The target is bacterial aspartate ammonia-lyase.

Target sequence: MSKSSTVIGASGEYHVLSQLLRRGWIAALAPDGAPNMDILVTDAASRKLCAIQVKTRRDIGTDKGWHMQQKHESLTAHDLFYVFVDLGKYPSDEAVCYVIPSRIVADAIRLGHKAWLGTPGRNGQPRRDTKFRRMKPDFSTNIEPITDAGKTVIERYSSGWLDEYQENWDILGLPKVDV

Starting minibinder sequence: MSLREAERVLLRLLSQASPEDAERARRVYSYVLDLMEEIGADDEESARYAKAGLPLISEIFRRRRR

Here is the predicted structure of the unmutated complex.
């Protein structure tokens, strides 16, 4: 397996790398085939380190969110973060990054999927489980507050929940160079 | 390559670095190993990525102190 198998994925990784370097941090892409991390980053004095997994999308069609898998429901560490990149529709659009701790992402996709499974489908039919997951800007779509998971998702992960993570690189907890 | 073998190779290469740069590199290497354990990587995954920190270490050496 190569590192990022798509041009879009590579674009997102280089964008994130650029954002980290601009903030005075030292960062590099992880080797090809490294699972669960794309970038390692440390502060200028190497006092703290974290790892980043980058997920990239274009804002085209009706697709909302970033593709994930069941394994990400348990992939957590205090120094592991995701950066979700939305490249917009056109190459001239400004990319938007959401910096999120892995524990939050894991909780959101786990509860989101559980809530979805607990909501009857069209015509009342039960939904079938899969390993597919999606990290959504609004997890309340296609769910109802029937189960505890559904109620929690509507409370925590509905429309606007990503706002506190948008371009919030301070979440990484890395010391600032000139502060 | 085993984790111990990767560590031995790293330590040998670091013997040619300044004490300060060597310490930074050791810290990065240690953090990668701790991260692999924390995310539940099995022994095979950990061995495969024992050198995952080497690109960051190389970048640290390239960005000389001022």
């Amino acid at each position: 397996m190569s590192k990022s198998s798509t041009v879009i994925g590579a674009s997102g990784e280089y964008h994130v790398l650029s954002q980290l370097l601009r903030r005075g941090w030292i960062a590099a892409l992880a080797p090809d085939g490294a699972p669960n991390m794309d970038i390692l980053v440390t502060d200028a004095a190497s006092r703290k380190l974290c790892a980043i997994q980058v997920k990239t999308r274009r804002d085209i069609g009706t697709d909302k969110g970033w593709h994930m898998q069941q394994k990400h429901e348990s992939l957590t560490a205090h120094d592991l973060f995701y950066v979700f990149v939305d490249l917009g529709k056109y190459p001239s659009d400004e990319a938007v990054c959401y910096v999120i701790p892995s524990r939050i992402v894991a909780d959101a996709i786990r509860l989101g999927h559980k809530a979805w499974l607990g909501t009857p489908g069209r015509n009342g039919q039960p939904r079938r489980d899969t390993k597919f997951r999606r990290m959504k800007p609004d997890f309340s779509t296609n769910i109802e507050p029937i189960t505890d998971a559904g109620k929690t998702v509507i409370e925590r992960y509905s429309s606007g929940w990503l706002d506190e993570y948008q371009e919030n690189w301070d979440i990484l907890g890395l010391p600032k160079v000139d502060v | 390559m085993s984790l111990r073998e990767a560590e031995r190779v790293l330590l040998r290469l670091l013997s040619q670095a300044s004490p300060e740069d060597a310490e930074r590199a050791r810290r990065v290497y240690s953090y990668v190993l701790d991260l692999m354990e924390e995310i539940g990587a099995d022994d095979e995954e950990s061995a495969r990525y024992a050198k995952a920190g080497l690109p960051l270490i190389s970048e640290i050496f390239r960005r000389r102190r001022r």

All structures and effects on binding described here are a prediction model's estimates, presumably reasonable but not measured.

The first mutant changes binder Glu38 to Arg and Leu56 to Lys. Of this mutant and the starting design, which serves as the reference until something outperforms it, the better predicted binder is the reference. There, Glu38 on the binder's second helix rests against target Ala77 and hydrogen bonds to the backbone and side chain of target His78. Leu56, on the third helix, lies across target strand residues Ile26, Ala27, Ala28, Leu40 and Thr42. The mutant cannot be placed reliably on the target. Reversing a charge beside the histidine and putting a charge on a largely nonpolar patch could each be costly, but their effects cannot be separated here.

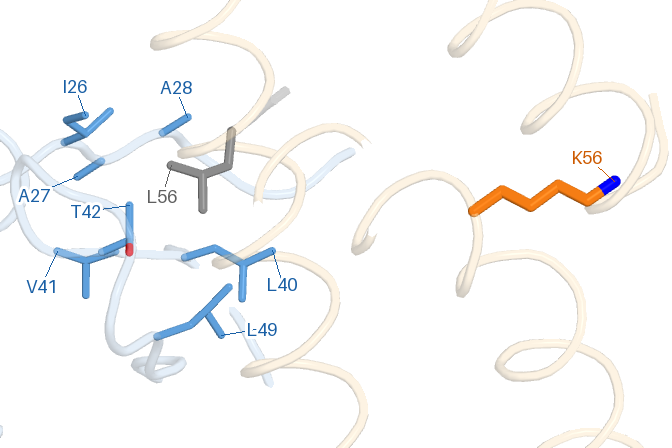
Binder Leu56 to Lys, overlaid on the reference pose near target Ile26, Ala28, Leu40 and Thr42, with the old side chain in gray, the new one in orange and target residues in blue. These views use one predicted model apiece and draw its polar contacts as dashes; only those that persist from model to model count as bonds in the text.

Applied to the binder, Arg63 to Trp is predicted to be roughly neutral for binding. Arg63, on the third helix, leans on target Ile26, whereas the tryptophan finds no lasting partner. Elsewhere, binder Arg27 gains a hydrogen bond to the backbone of target Ala45, while binder Tyr49 and Glu59 lose touch with target Ala34 and Ile26, respectively. The arginine's contact appears to contribute little, and the reference is unchanged.

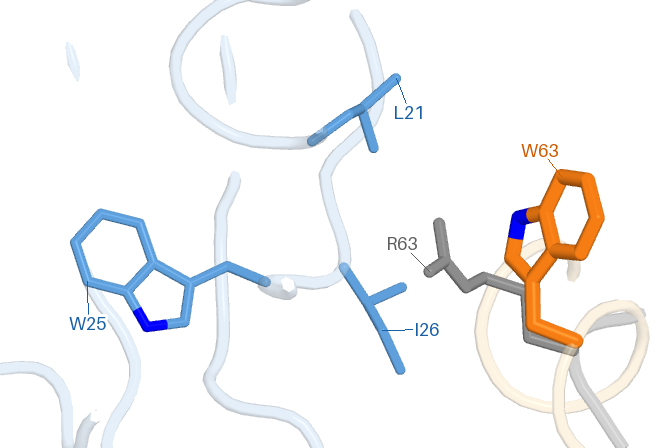
Binder Arg63 to Trp, with target Leu21, Trp25 and Ile26.

When binder Leu56 is changed to Gly, the predicted strength of binding shrinks sharply. Glycine has no side chain to cover the target patch around Ile26, Ala28 and Leu40, and no dependable bound arrangement emerges. The leucine probably anchors the binder by burying nonpolar surface, although the flexibility of glycine may also weaken the helix.

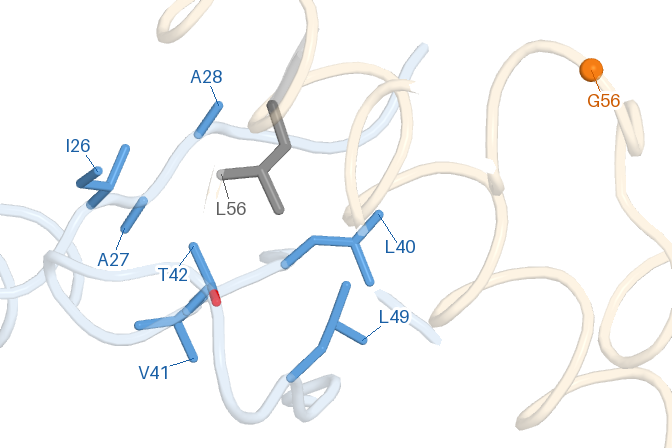
Binder Leu56 to Gly, overlaid on the reference pose beside target Ile26, Ala27, Ala28, Leu40 and Thr42.

The pairing of binder Glu38 to Leu with Tyr49 to Leu is worth a look, because it is predicted to impair binding severely. In the reference, Tyr49 on the third helix sits against target loop residues Ala34 and Pro35. The mutant gives up both this aromatic ring and the carboxylate that bonds to target His78, and its position on the target becomes uncertain. Either loss could be responsible.

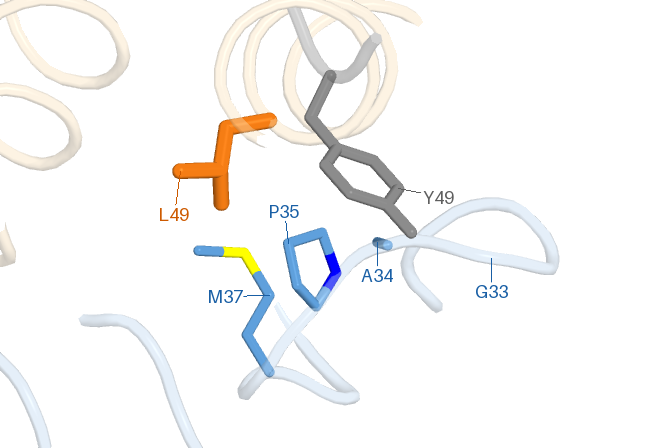
Binder Tyr49 to Leu, with target Gly33, Ala34, Pro35 and Met37.

Between the reference and the mutant with binder Glu38 changed to Asp, the better predicted binder is the reference. Aspartate keeps the negative charge but is shorter by one methylene group. It only grazes target Thr76 and Ala77, and the hydrogen bonds to target His78 disappear. Binder Arg27 gains a bond to the backbone of target Ala45, and binder Tyr49 parts from target Ala34. Charge alone seems insufficient at position 38, where the side chain apparently must also reach its partner.

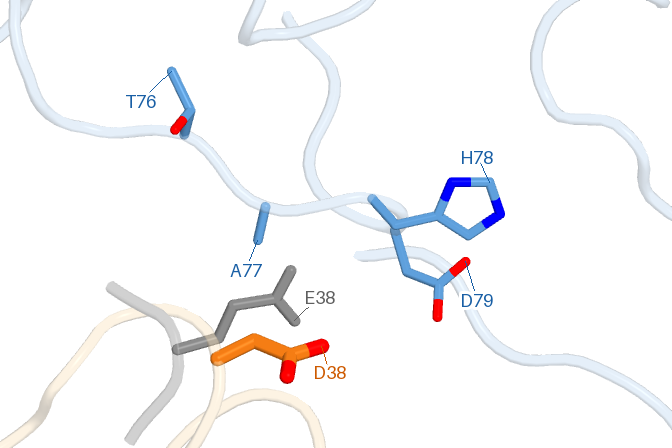
Binder Glu38 to Asp, with target Thr76, Ala77, His78 and Asp79.

The substitution of binder Tyr49 to Asn is predicted to be highly detrimental to binding. A short amide replaces the broad ring that lay against target Ala34 and Pro35, and the complex is no longer modelled with confidence. Aromatic rings stack well on proline, so the loss of that surface is a plausible cause. With nothing else changed, this mutant shows that position 49 matters to the prediction independently.

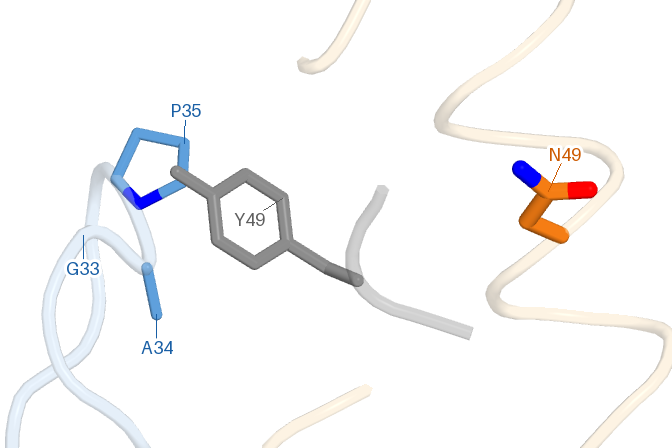
Binder Tyr49 to Asn, overlaid on the reference pose beside target Gly33, Ala34 and Pro35.

For binder Glu38 to Leu on its own, the computed strength of binding falls steeply. Leucine's side chain cannot form the hydrogen bonds that glutamate makes with target His78, and the mutant has no well-defined placement. Together with the aspartate result, this suggests that the target loop needs a polar group at a particular distance. This substitution could by itself account for the large loss seen when it accompanied Tyr49 to Leu.

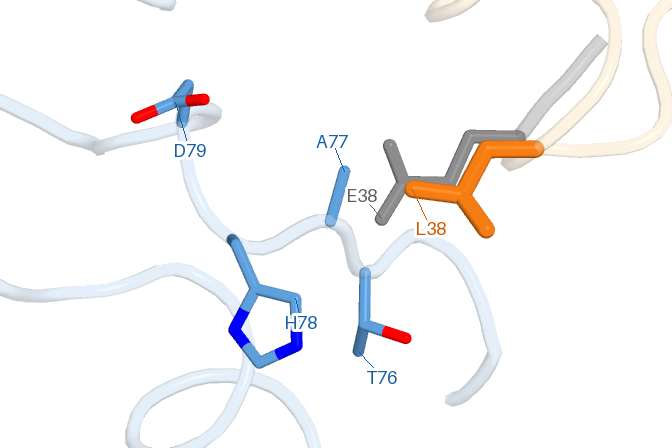
Binder Glu38 to Leu, with target residues Thr76 through Asp79.

Binder Val32 to Leu deserves attention, because it is predicted to improve binding. Val32, on the second helix, only brushes target Leu40, while the longer leucine settles against it. Binder Arg24 also gains contact with target Ala45, and binder Tyr49 loses contact with target Ala34. The added carbon probably fills a gap between nonpolar surfaces, and leucine also favors a helix more than valine does. This mutant becomes the reference.

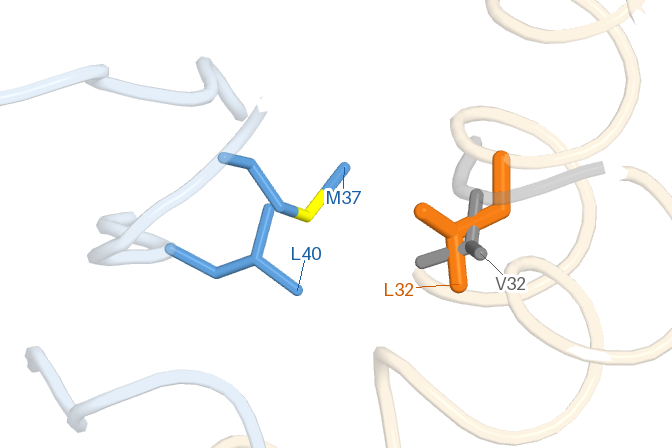
Binder Val32 to Leu, with target Met37 and Leu40.

The next mutant changes binder Tyr31 to Leu and Ala52 to Met. Of the two designs, the reference is expected to bind better. In the current reference, Tyr31 on the second helix lies along target Leu49, Cys50, Ala51 and Asp79, hydrogen bonding to the backbones of the last two. Leucine loses those bonds and touches only target Lys48 and Leu49. On the third helix, binder Ala52 lightly meets target Pro31, Ala34, Met37 and Leu40, whereas methionine presses against all of them and target Ala30. The lost bonds may outweigh the added packing, or methionine may crowd a small space.

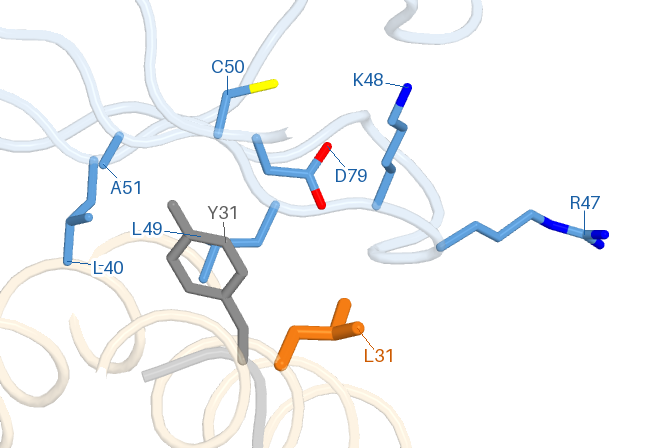
Binder Tyr31 to Leu, with target Lys48, Leu49, Cys50, Ala51 and Asp79.

In this binder, Ala52 to Asp is predicted to be very harmful to binding. The alanine faces a nonpolar cluster of target Pro31, Ala34, Met37 and Leu40. The mutant's contacts are too uncertain to read, but a carboxylate here would probably have to shed water with no complementary charge to compensate.

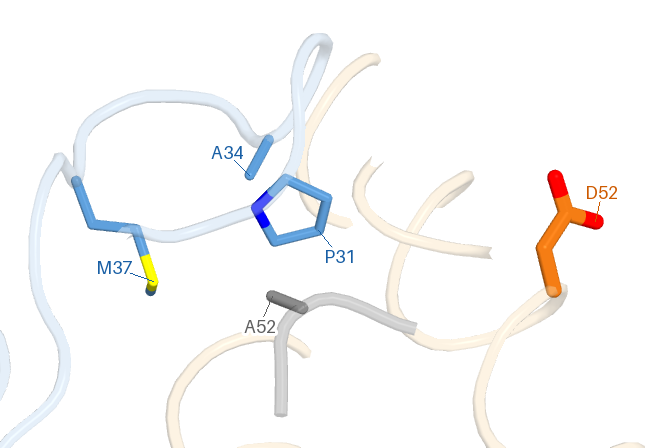
Binder Ala52 to Asp, overlaid on the reference pose beside target Pro31, Ala34 and Met37.

With binder Tyr49 changed to Gln and Glu59 to Ile, the expected strength of binding drops greatly. In the reference, Tyr49 now contacts target Pro35 and Met37 and hydrogen bonds to target Asn36 and the Pro35 backbone. Glu59, further along the same helix, rests on target Ile26. The mutant yields no trustworthy complex. Glutamine can hydrogen bond but has no ring, so the result agrees with the asparagine mutant, although Ile59 may share the blame.

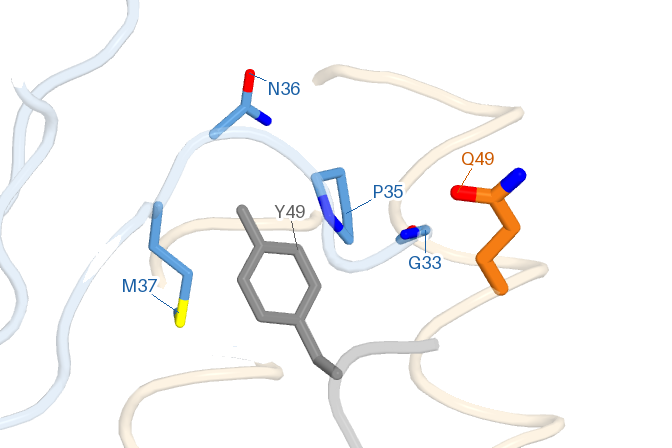
Binder Tyr49 to Gln, overlaid on the reference pose beside target Gly33, Pro35, Asn36 and Met37.

Binder Leu56 to Phe is worth examining, because it greatly impairs modelled binding. Phenylalanine keeps the leucine's contacts with target Ile26, Ala27, Leu40 and Thr42 and adds target Ala28, Val41 and Leu49. Meanwhile, binder Leu3 separates from target Pro31, and binder Glu59 from target Ile26. The local contacts do not explain so large a loss. One possibility is that the rigid ring fits this surface poorly and disturbs the seating of the binder, despite touching more of the target.

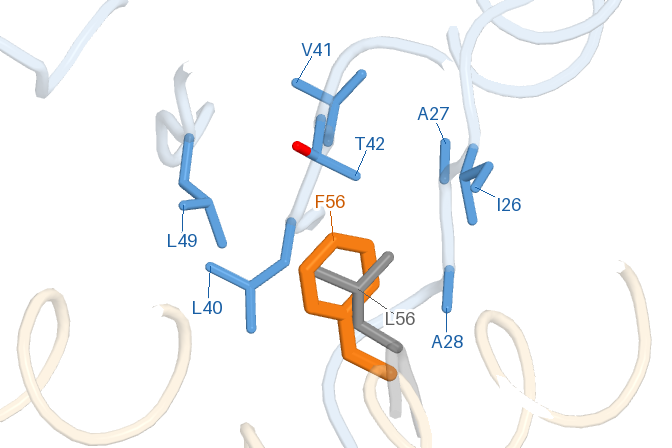
Binder Leu56 to Phe, with target Ile26, Ala28, Leu40, Val41, Thr42 and Leu49.

Binder Glu38 to Asp is now tried in the presence of Leu32. Of the two designs, the reference is by far the better predicted binder. Aspartate stays against target Ala77 this time, but again makes no hydrogen bond to target His78. Since keeping the alanine contact does not rescue the mutant, the bonds to the histidine are probably the glutamate's main contribution.

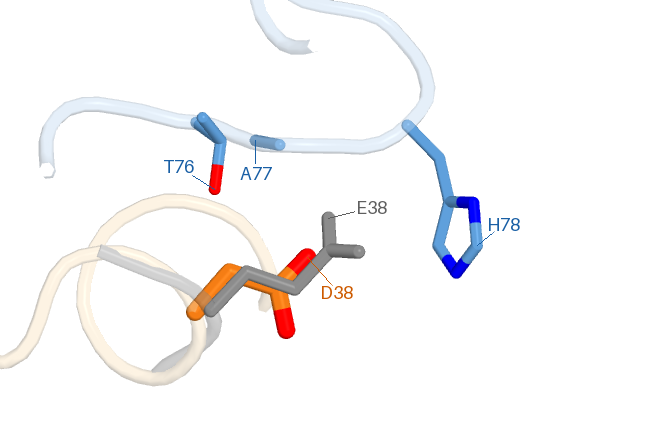
Binder Glu38 to Asp, with target Thr76, Ala77 and His78.

Applied together, binder Arg24 to His and Glu59 to Thr are predicted to be detrimental to binding. On the second helix, histidine preserves the arginine's contacts with target Ala45 and Ser46, but trades a hydrogen bond to the backbone of target Ala44 for one to Ser46. Threonine, like glutamate, touches target Ile26. Binder Arg27 and Leu56 gain contacts with target Ser46 and Ala28, respectively, and binder Leu3 leaves target Pro31. These exchanges offer no clear explanation, though both new residues favor helices less than those they replace.

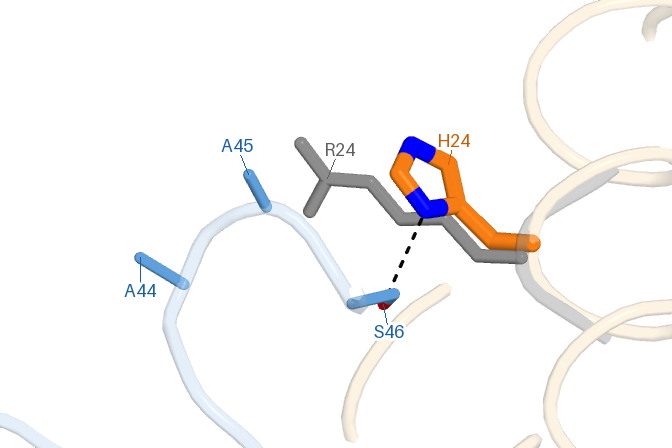
Binder Arg24 to His, with target Ala44, Ala45 and Ser46.

For binder Pro55 to Arg, the predicted strength of binding grows greatly. Pro55, on the third helix, touches only target Pro31. Arginine keeps that contact and adds hydrogen bonds to the backbones of target Leu29 and Ala30, a role that suits its long side chain tipped with donors. Removing a proline may also steady the helix. Elsewhere, binder Tyr31 shifts from target Cys50 toward Arg47 and Lys48, bonding to the Arg47 backbone, while binder Leu3 and Val28 lose contact with target Pro31 and Leu49, respectively. This mutant, carrying Leu32 and Arg55, becomes the reference.

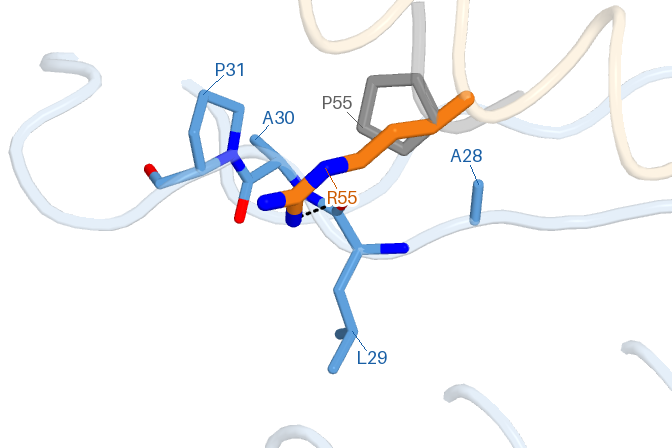
Binder Pro55 to Arg, with target Ala28, Leu29, Ala30 and Pro31.

Binder Tyr49 to Phe with Lys51 to Arg merits a look, because the pair is predicted to weaken binding severely. Phenylalanine, lacking the hydroxyl, stays on target Met37 but loses both the packing and the backbone hydrogen bond at target Pro35. On the same helix, Lys51 rests on target Pro31, which the arginine only skims. Binder Arg48 gains contact with target Pro35 but loses its bond to the backbone of target Asp32. A hydrogen bond donor at position 49 may be important, although neither substitution is tested alone.

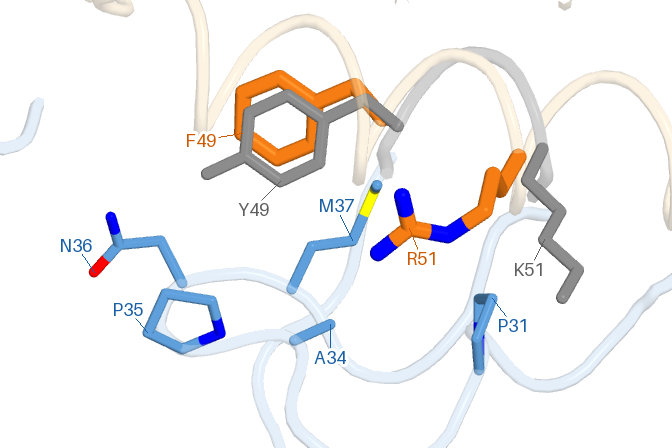
Binder Tyr49 to Phe and Lys51 to Arg, with target Pro31, Ala34, Pro35, Asn36 and Met37.

Another mutant changes binder Tyr31 to Met and Arg48 to Ala. Of this mutant and the reference, neither is predicted to be the clearly better binder. Methionine covers target Arg47, Lys48 and Leu49 as tyrosine does, without the bond to the Arg47 backbone. On the third helix, alanine retains contact with target Ala34 but gives up target Gly33 and the bond to the Asp32 backbone. Both hydrogen bonds seem dispensable here, unless the substitutions offset each other. Neither is carried forward.

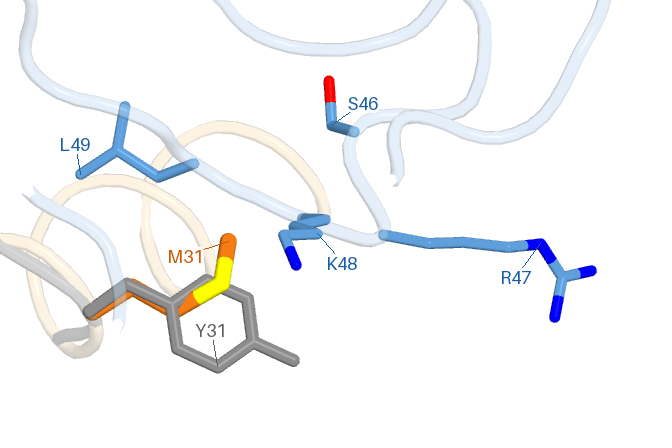
Binder Tyr31 to Met, with target Ser46, Arg47, Lys48 and Leu49.

Introduced together, binder Tyr49 to Trp and Lys51 to Glu are predicted to be beneficial for binding. Tryptophan retains the hydrogen bond to the backbone of target Pro35 and the contact with target Met37, and lies against target Asn36 and Ala51 in place of Pro35. Glutamate touches target Pro31 as lysine does. Binder Glu45 gains a hydrogen bond to target Asn36, and binder Arg48 and Ala52 settle against target Pro35 and Met37, respectively. A larger ring that still carries a donor plausibly suits this loop, but the charge reversal at position 51 may also contribute. Both substitutions are kept.

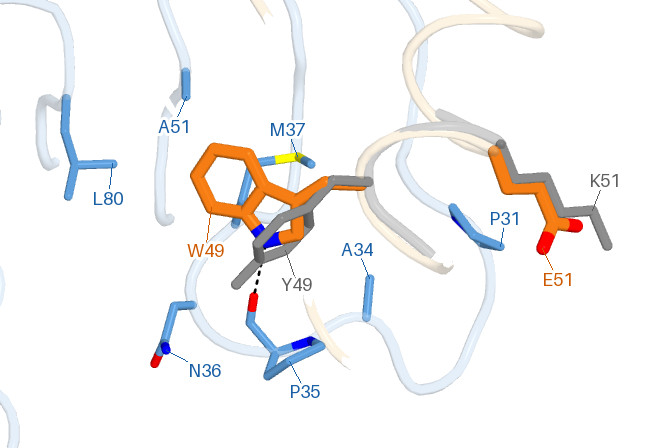
Binder Tyr49 to Trp and Lys51 to Glu, with target Pro31, Pro35, Asn36, Met37 and Ala51.

The best design overall combines Val32 to Leu, Tyr49 to Trp, Lys51 to Glu and Pro55 to Arg. It is predicted to bind far better than the starting design, and its interface is modelled with confidence.

Final minibinder sequence: MSLREAERVLLRLLSQASPEDAERARRVYSYLLDLMEEIGADDEESARWAEAGLRLISEIFRRRRR

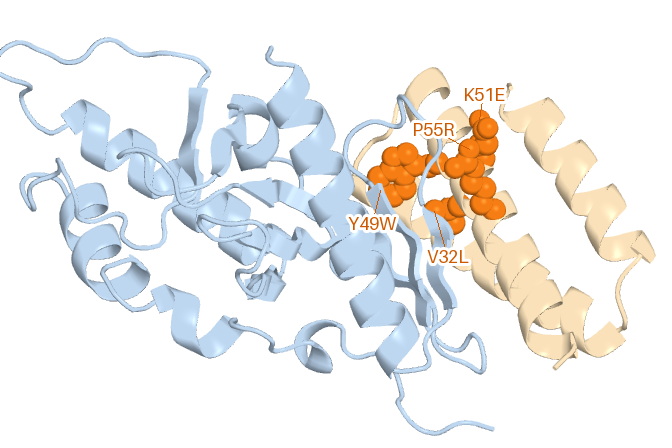
The whole final complex, with the target in pale blue, the binder in pale orange and the side chains that differ from the start as orange spheres.

Against this target, the predictions favor a closely fitted nonpolar center, with binder Leu56 on the target strands around Ile26, Ala28, Leu40 and Thr42, and binder Leu32 against target Leu40 and Leu49. A small alanine suits binder position 52, beside target Met37. Around this center, they favor side chains that reach the target's backbone with hydrogen bonds: glutamate at binder position 38 for target His78, arginine at 55 for target Leu29 and Ala30, and an aromatic ring with a donor at 49 for target Pro35. Tryptophan at 49 together with glutamate at 51 is the best pairing tried. Binder position 63 appears more tolerant, as do 31 and 48 when changed together to methionine and alanine.

The predictions disfavor shortening binder Glu38 or making it nonpolar, removing the ring at position 49, placing aspartate at 52, keeping proline at 55, and replacing Leu56 with either glycine or phenylalanine. Added bulk is favored only where it appears to fit, and touching more of the target does not by itself improve predicted binding.